The site on thiamine diphosphokinase from Collinsella offers a binder few large side chains to grip. Alanines, glycines and a few leucines form a nonpolar surface, interrupted by exposed backbone and bordered by mostly acidic residues. A helical minibinder has to cover that surface while giving the polar groups it buries a substitute for water.

Target sequence: MACKVLVVCGSPVVASADLLRRLAGECDHVVAVDRGLDALLGAGLACDVYVGDADTVSDAGRALVDAATDFEVERHDPYKDYTDLALALDSVRRRWPGAEVVATCATGGRPDMALSVLGLLAGYDDAPVWIAEGKVVARILRPGESWTIEGAEDKTFSIIAIAPNTEVSEHGLEWELDHRPLGLLADTGISNVVRKTAKIQVHTGTAIAYLYK

Starting minibinder: SMSAEEVRRALVAYRAEIKEIAEKAETADFEEKEKLLARLNEIAKRLYNIYNDLPSDQKELKKQVFEVLLEGMQVFLRIAKKVNKILREEARQ

Folding the sequences together gives this model.
């Protein structure tokens, strides 16, 4: 029984209310991280868990955290070397073992945060991890994992190694790869085009795959 | 800026409106629930502005403003949880 958890992060670029409502409906639980609480408030949605110290949320969000009798609050411990997203992912593991994660409001606006977010999401190896932002769907793929993409003819697809010693295959695209080593953050797999049902596989290392719908 | 008496009158009015929203939400459909949630967000912003505009020596009145803000956000959470549930049920259909 696969559980899906929406993690609404605190990136400066906020997912639309329509996207947040769709994602909340597709997931079994909602976790808000930092300013992600404000995104949920703007969309008229609740969370099940809030992770953060309320320093970055709006005053309405702070009041909600202070009044929280109907959702769990996990605050940052200043004596630990953890980010709020890292704490949120640990909370997901604890509360819902084996849950898939869908992250949103995660990578927009600050390139340094986006890189850190990808690193933290890559560390969540309990189940598939997805990023859904605007028209982008991304997935982190580990050795032995694959992604079959249907109904996406002519859409842009990119794959990027986010670990050393990454080797991938991709079929059903304009440029196919067969057990191809990818350099860390190299541009070898950037801006490919889906041509039919595609299959993406990671044989070693770790990659992130982006589909632009 | 608002006088202390104007603030007290606003608090009575907001508290009454929050109660009305809570009652309406019990029978409201999804679209109506979202409008009520948006109004609660607006009330919260206005109460926060009142709170910040009050002089620091108005401690009791600032406390009263914050209490009404919390009441509104508690109602918000109750309604929003029902919205989450509706969305999940519809997605499974």
């Amino acid at each position: 029984m696969a559980c899906k958890v929406l993690v609404v992060c605190g990136s400066p670029v906020v997912a639309s209310a329509d996207l947040l409502r769709r994602l909340a409906g597709e997931c079994d639980h909602v976790v808000a991280v930092d300013r992600g609480l404000d995104a949920l408030l703007g969309a008229g949605l609740a969370c099940d868990v809030y992770v953060g110290d309320a320093d970055t949320v709006s005053d309405a969000g702070r009041a909600l955290v202070d009044a929280a009798t109907d959702f769990e609050v996990e605050r940052h411990d200043p004596y630990k070397d953890y980010t709020d997203l890292a704490l949120a992912l640990d909370s997901v593991r604890r509360r819902w073992p084996g849950a898939e994660v869908v992250a949103t409001c995660a990578t927009g606006g600050r390139p340094d945060m986006a890189l850190s977010v990808l690193g933290l999401l890559a560390g969540y190896d309990d189940a598939p991890v997805w990023i859904a932002e605007g028209k982008v769907v991304a997935r982190i793929l580990r050795p032995g994992e694959s992604w079959t993409i249907e109904g996406a003819e002519d859409k842009t697809f990119s794959i990027i190694a986010i670990a050393p010693n990454t080797e991938v295959s991709e079929h059903g695209l304009e440029w196919e790869l067969d057990h191809r080593p990818l350099g860390l953050l190299a541009d070898t797999g950037i801006s490919n085009v889906v041509r039919k049902t595609a299959k993406i596989q990671v044989h070693t290392g770790t990659a992130i795959a982006y589909l632009y719908k | 800026s608002m006088s202390a008496e104007e603030v007290r009158r606003a608090l009575v009015a907001y508290r009454a409106e929050i109660k009305e929203i809570a009652e309406k939400a019990e029978t409201a459909d999804f679209e109506e629930k979202e409008k009520l949630l948006a109004r609660l967000n607006e009330i919260a912003k206005r109460l926060y502005n009142i709170y910040n505009d009050l002089p620091s020596d108005q401690k009791e009145l600032k406390k009263q403003v914050f209490e009404v803000l919390l009441e509104g956000m508690q109602v918000f959470l109750r309604i929003a949880k029902k919205v989450n549930k509706i969305l999940r049920e519809e997605a499974r259909q």

All structures and effects on binding were computed, not measured. Each round altered the working design, the best variant up to that point, and was compared with it. Residues belong to the binder unless identified as the target's.

## Round 1: L77H

Modelling L77H, in helix 3, suggested better binding to the target. The leucine had rested against target L64, D70 and F71. Histidine kept these neighbours and also reached target A46, although K81 lost its hydrogen bond to the backbone of target D70. A flat, partly polar ring may suit this mixed patch better than a purely aliphatic group. The substitution was carried forward.

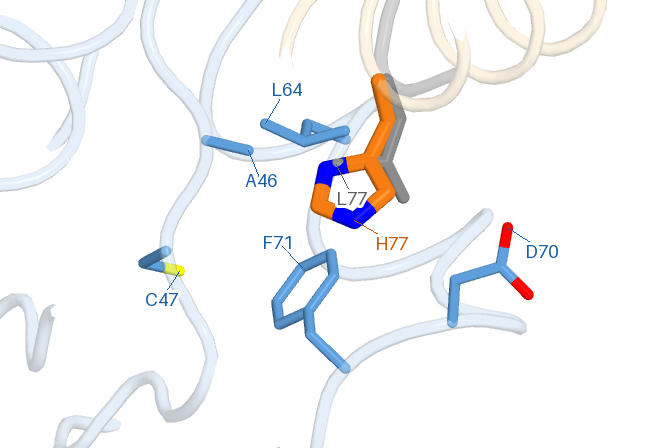
L77H beside target A46, C47, L64, D70 and F71, with the old side chain gray, the new one orange and target residues blue. Here and below, any dashes link polar atoms that lie close in one sampled model; the text counts only contacts that most of the models share.

## Round 2: N52Y+M73L+R88N

N52Y+M73L+R88N was predicted to be strongly detrimental and was discarded. In helix 2, Y52 found no stable partner, and in helix 3, L73 lost methionine's contact with target A60. N88 exchanged packing against target D28 for hydrogen bonds to the backbone of target G25 and C27. Elsewhere, K81 regained its backbone bond, while N41 lost its bond to target L41. Reduced packing may have outweighed the new bonds, but no single substitution could be blamed.

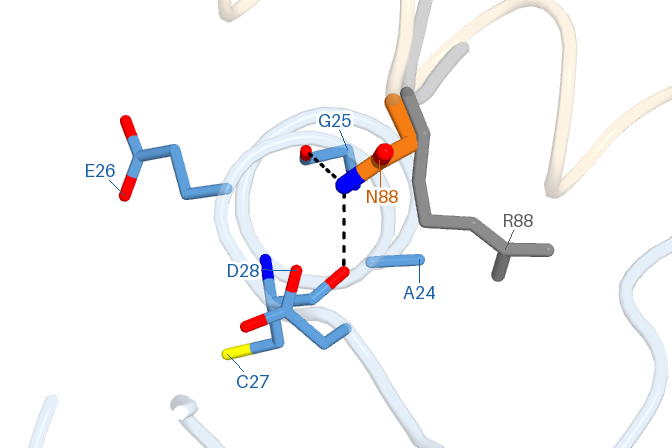
R88N with target G25, C27 and D28.

## Round 3: E34N+L70I+R78K

The E34N+L70I+R78K variant was predicted to bind better and became the working design. N34, in helix 2, gave up a salt bridge to target R21. In helix 3, I70 covered target A63 and A67 as leucine had, and K78 grazed target D70. The clearer gains lay elsewhere: L69 met target D59, Q74 bonded to the backbone of target A67, and H77 hydrogen-bonded to target D70. Together, the substitutions may have seated helix 3 more favorably.

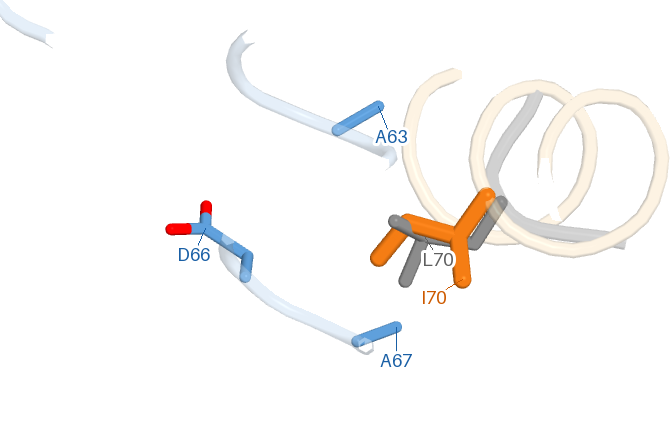
L70I with target A63, D66 and A67.

## Round 4: H77R+N84E+R88I

When H77R+N84E+R88I was introduced into helix 3, predicted binding was greatly weakened, and the set was dropped. The binder could not be placed reliably, so its new contacts were unknown. Previously, H77 had hydrogen-bonded to target D70 and the backbone of target C47, N84 had bonded to the backbone of target A46, and R88 had lain along target G25, C27 and D28. Disturbing all of these at once plausibly removed too much anchoring.

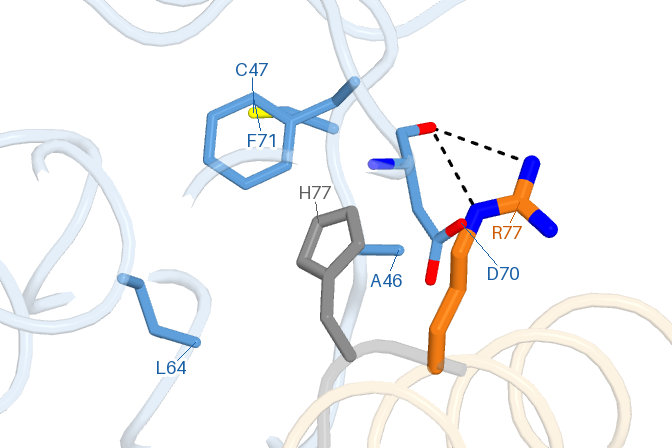
H77R with target A46, C47, L64, D70 and F71.

## Round 5: F66Y+N84L+R88K

The model estimated that F66Y+N84L+R88K, all in helix 3, diminished binding. Y66 added a hydrogen bond to target D66, and K88 bonded to the backbone of target D28. L84, whose side chain cannot hydrogen-bond, left target A46 for target A24, while Q74 and H77 also lost their bonds to the target backbone. The new polar contacts apparently did not compensate, and the working design stood.

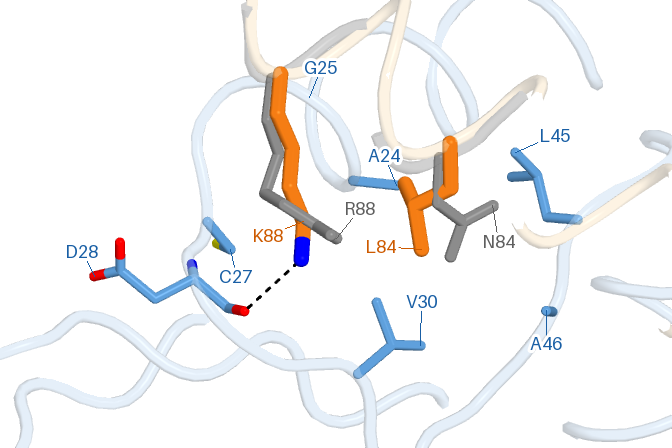
R88K and N84L with target A24, G25, D28 and A46.

## Round 6: L37K

In this binder, L37K sharply reduced predicted binding and was rejected. Both side chains lay against target G44 from helix 2, but with lysine, N41 and M73 lost contact with target L41, and L69 with target D59. Glycine offers nothing to offset a charge, so lysine probably fitted poorly there and unsettled the surrounding interface.

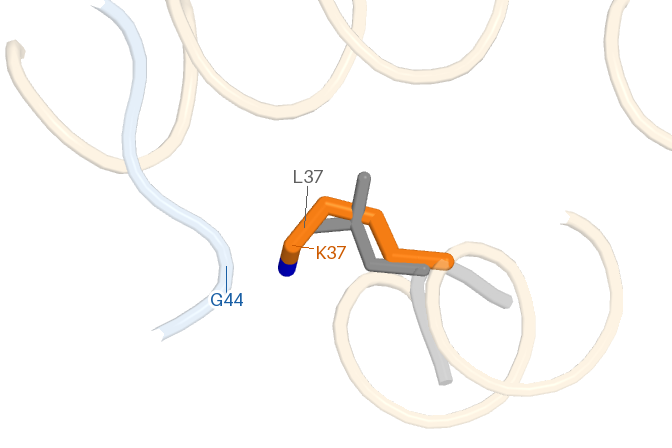
L37K with target G44.

## Round 7: A80M+V83I

Modelling A80M+V83I, in helix 3, suggested much poorer binding, and neither was kept. A80 had fitted against target L45 and A46; methionine also reached target L41, G44 and L64. Position 83 remained marginal. N41 lost its backbone bond, and the contacts of F66, L69, I70 and M73 shifted. Despite its wider reach, methionine may have wedged apart closely fitting surfaces, though it was not tested alone.

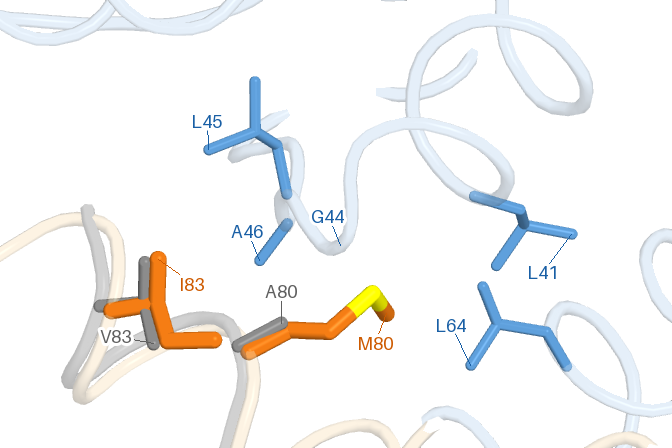
A80M and V83I with target L41, G44, L45, A46 and L64.

## Round 8: Y48S+I70A

Y48S+I70A was computed to be beneficial and was carried forward. In helix 2, tyrosine had only leaned against target D59, whereas serine also hydrogen-bonded to it, as did nearby N52. In helix 3, A70 kept contact with target A63 but not target A67. The smaller side chains may have let hydrogen-bond donors approach the carboxylate, although this round did not separate their contributions.

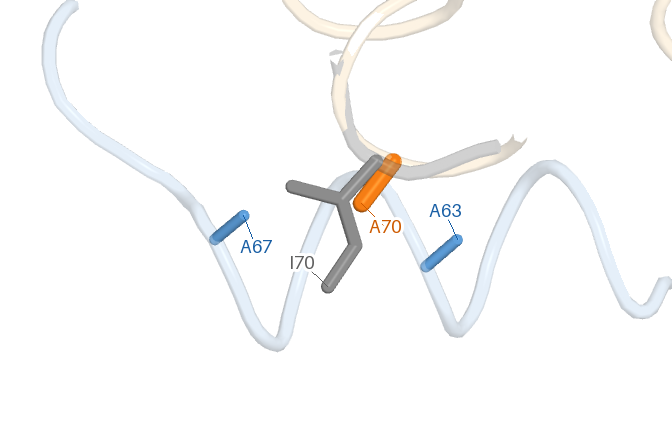
I70A with target A63 and A67.

## Round 9: N34E

The N34E variant was predicted to bind no differently. In the working design, N34 in helix 2 now hydrogen-bonded to target R21, and glutamate restored the original salt bridge. The cost of stripping water from a charge may have cancelled the added attraction. N34 was retained.

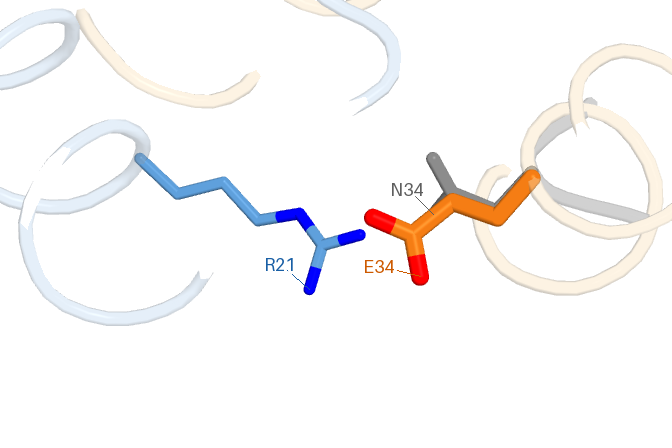
N34E with target R21.

## Round 10: N41Y+R92E

When N41Y+R92E was introduced, computed binding was essentially unchanged, and the pair was not adopted. In helix 2, Y41 replaced the hydrogen bond to the backbone of target L41 with packing against target L41 and G42. At the end of helix 3, E92 lost the salt bridge to target D28. Neither polar contact seemed indispensable, so loss of the N41 bond alone probably did not explain rounds 2, 6 and 7.

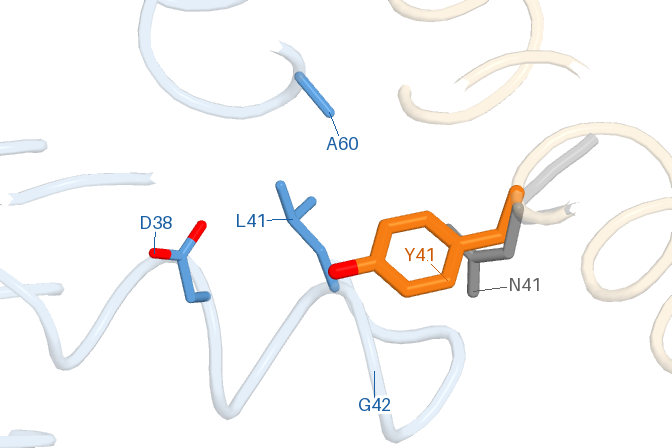
N41Y with target L41 and G42.

## Round 11: K81V

The model estimated that K81V, in helix 3, did not appreciably change binding. Valine stayed against target A46 but lost lysine's packing and backbone hydrogen bond at target D70. That bond appeared to contribute little, consistent with round 1. The working design kept K81.

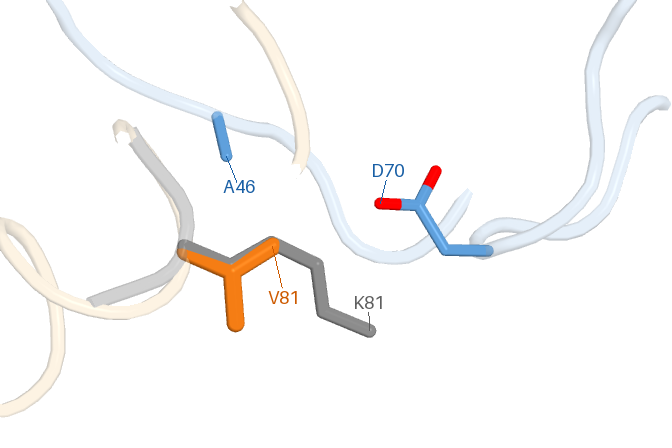
K81V with target A46 and D70.

## Round 12: L69F+N84R

In helix 3, L69F+N84R reduced predicted binding and was set aside. F69 touched target D59, A60 and A63, just as leucine had. R84 kept the bond to the backbone of target A46, moved its packing to target A24 and V30, and formed a salt bridge with target D48. These contacts did not explain the decline.

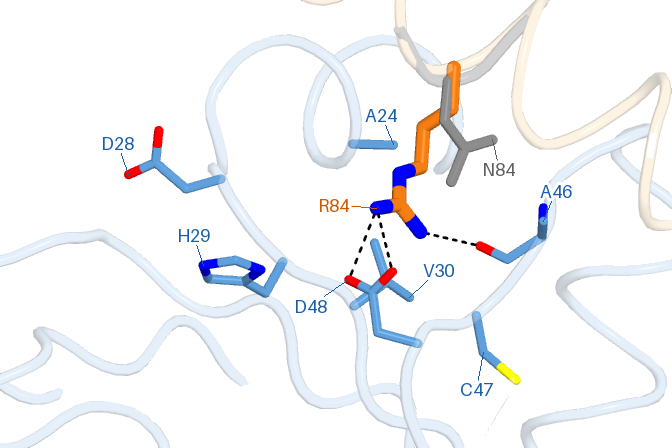
N84R with target A24, V30, A46 and D48.

## Round 13: F76W

Modelling F76W, in helix 3, suggested roughly unchanged binding. Tryptophan covered target L41 and G44 like phenylalanine and extended to target L45. The smaller ring apparently already supplied the useful nonpolar cover, and F76 stayed.

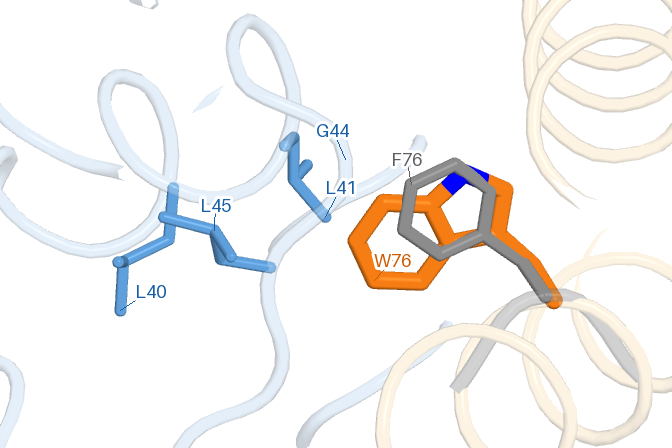
F76W with target L41, G44 and L45.

## Round 14: N52E+N84D+L87K

N52E+N84D+L87K was predicted to be detrimental and was not kept. E52, in helix 2, replaced a hydrogen bond to target D59 with a negative charge close to it. In helix 3, D84 retained the bond to the backbone of target A46, while K87 largely withdrew from target R21, which also lost its bond with N34. Like-charge repulsion at positions 52 and 87 was a plausible cause, but neither was isolated.

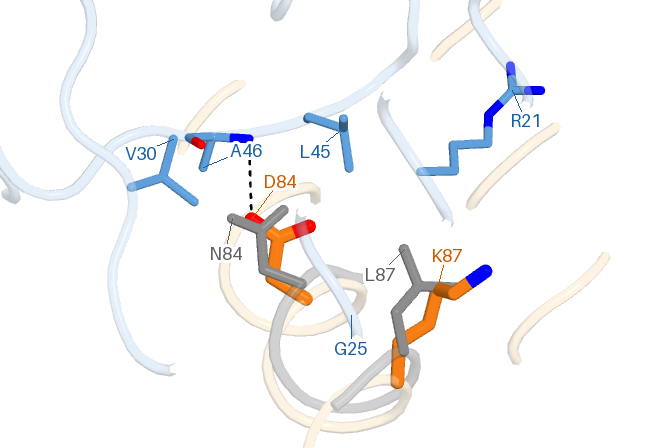
N84D and L87K with target R21, G25 and A46.

## Round 15: A70L

The A70L variant was expected to bind about as well as the working design, which kept alanine. Restoring leucine at this helix 3 position moved the contact from target A63 to target A67. Exchanging one small nonpolar partner for another seemed an even trade.

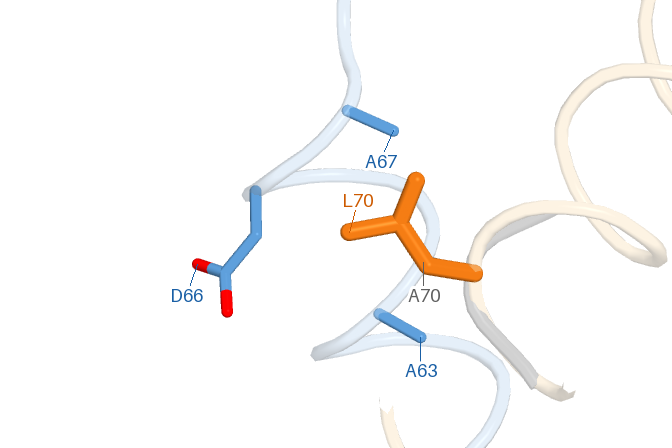
A70L with target A63, D66 and A67.

## Round 16: Y51K

When Y51K was introduced into helix 2, modelled binding was left essentially unchanged. Tyrosine had only brushed target D59 and R62. Lysine formed a salt bridge with the aspartate but also approached the arginine, so attraction and repulsion may have balanced. Y51 remained.

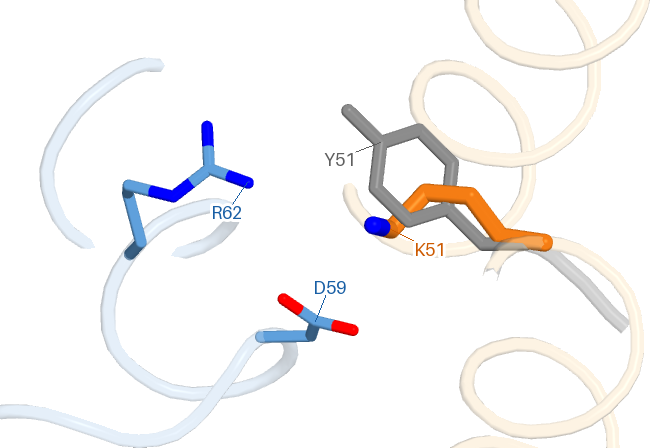
Y51K with target D59 and R62.

## Round 17: L87F

The model estimated that L87F, in helix 3, made little difference to binding. Phenylalanine preserved leucine's packing against target R21 and added target L45, while N34 lost its hydrogen bond to target R21. The gain and loss may have offset each other, and L87 was retained.

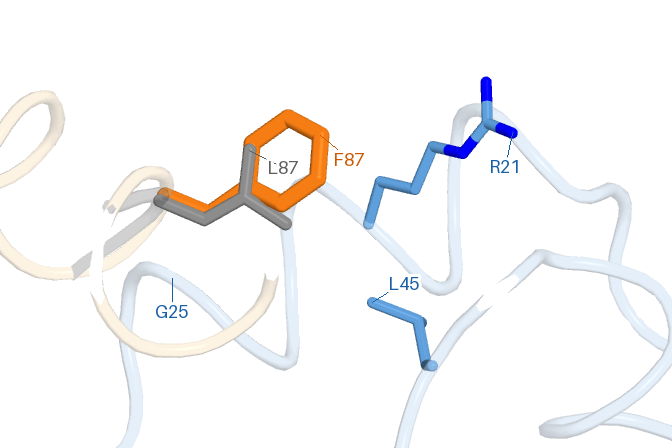
L87F with target R21, G25 and L45.

## Round 18: F76R+K78R+N84F

In this binder, the helix 3 substitutions F76R+K78R+N84F greatly reduced predicted binding and were rejected. R76 bonded to the backbone of target L41 and L45 but brought charge onto a nonpolar patch. R78 stayed peripheral. F84 lost the bond to target A46 and lay against target A24, H29 and V30, while H77 lost its bonds to target C47 and D70. Both charge burial and lost anchoring could have contributed.

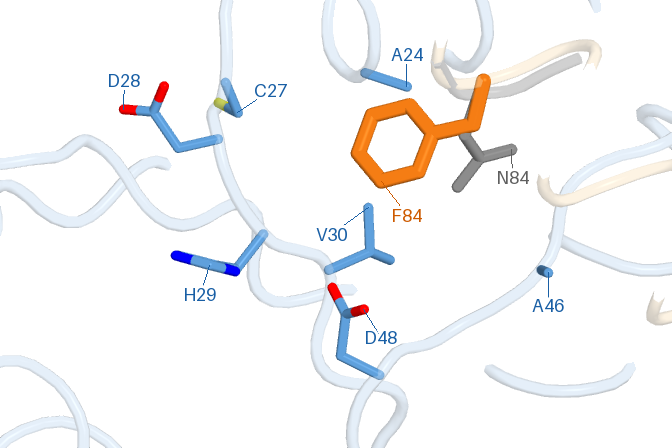
N84F with target A24, H29, V30 and A46.

## The best design and what the predictions favor

The best variant was that of round 8, which differed from the start by E34N+Y48S+L70A+L77H+R78K and was predicted to bind far better, with a confidently modelled interface.

Final sequence: SMSAEEVRRALVAYRAEIKEIAEKAETADFEEKNKLLARLNEIAKRLSNIYNDLPSDQKELKKQVFEVLAEGMQVFHKIAKKVNKILREEARQ

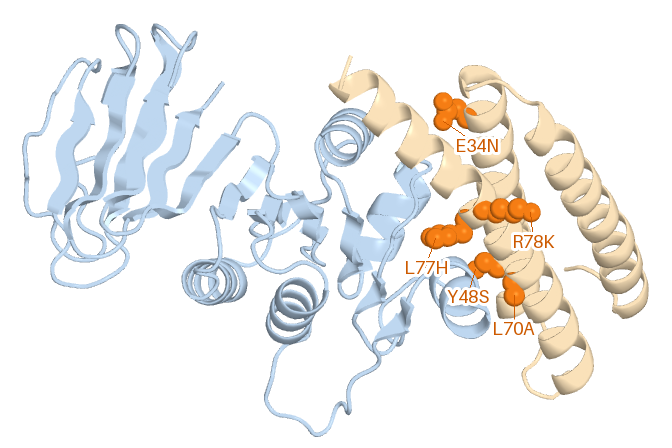
The final complex, with the target pale blue, the binder pale orange and side chains that differ from the start as orange spheres.

The predictions favored a closely fitted nonpolar centre, with L37 over target G44, an aromatic residue at 76, M73 against target L41, A60 and L64, and probably a small residue at 80. Around it, they favored compact hydrogen-bonding side chains: H77 between target C47 and D70, S48 and N52 at target D59, and N84 on the backbone of target A46. Single substitutions supported L37 and H77 directly. Every variant that replaced N84 or R88 fared worse, but always alongside other changes, so the case for keeping them was less direct.

Positions 34, 51, 70, 81 and 87 tolerated the single substitutions tried, and added salt bridges or larger rings did not by themselves improve predicted binding. The predictions argued against charge on the nonpolar centre and, more tentatively, against bulk at 80 or 84 and like charges facing target D59 or R21.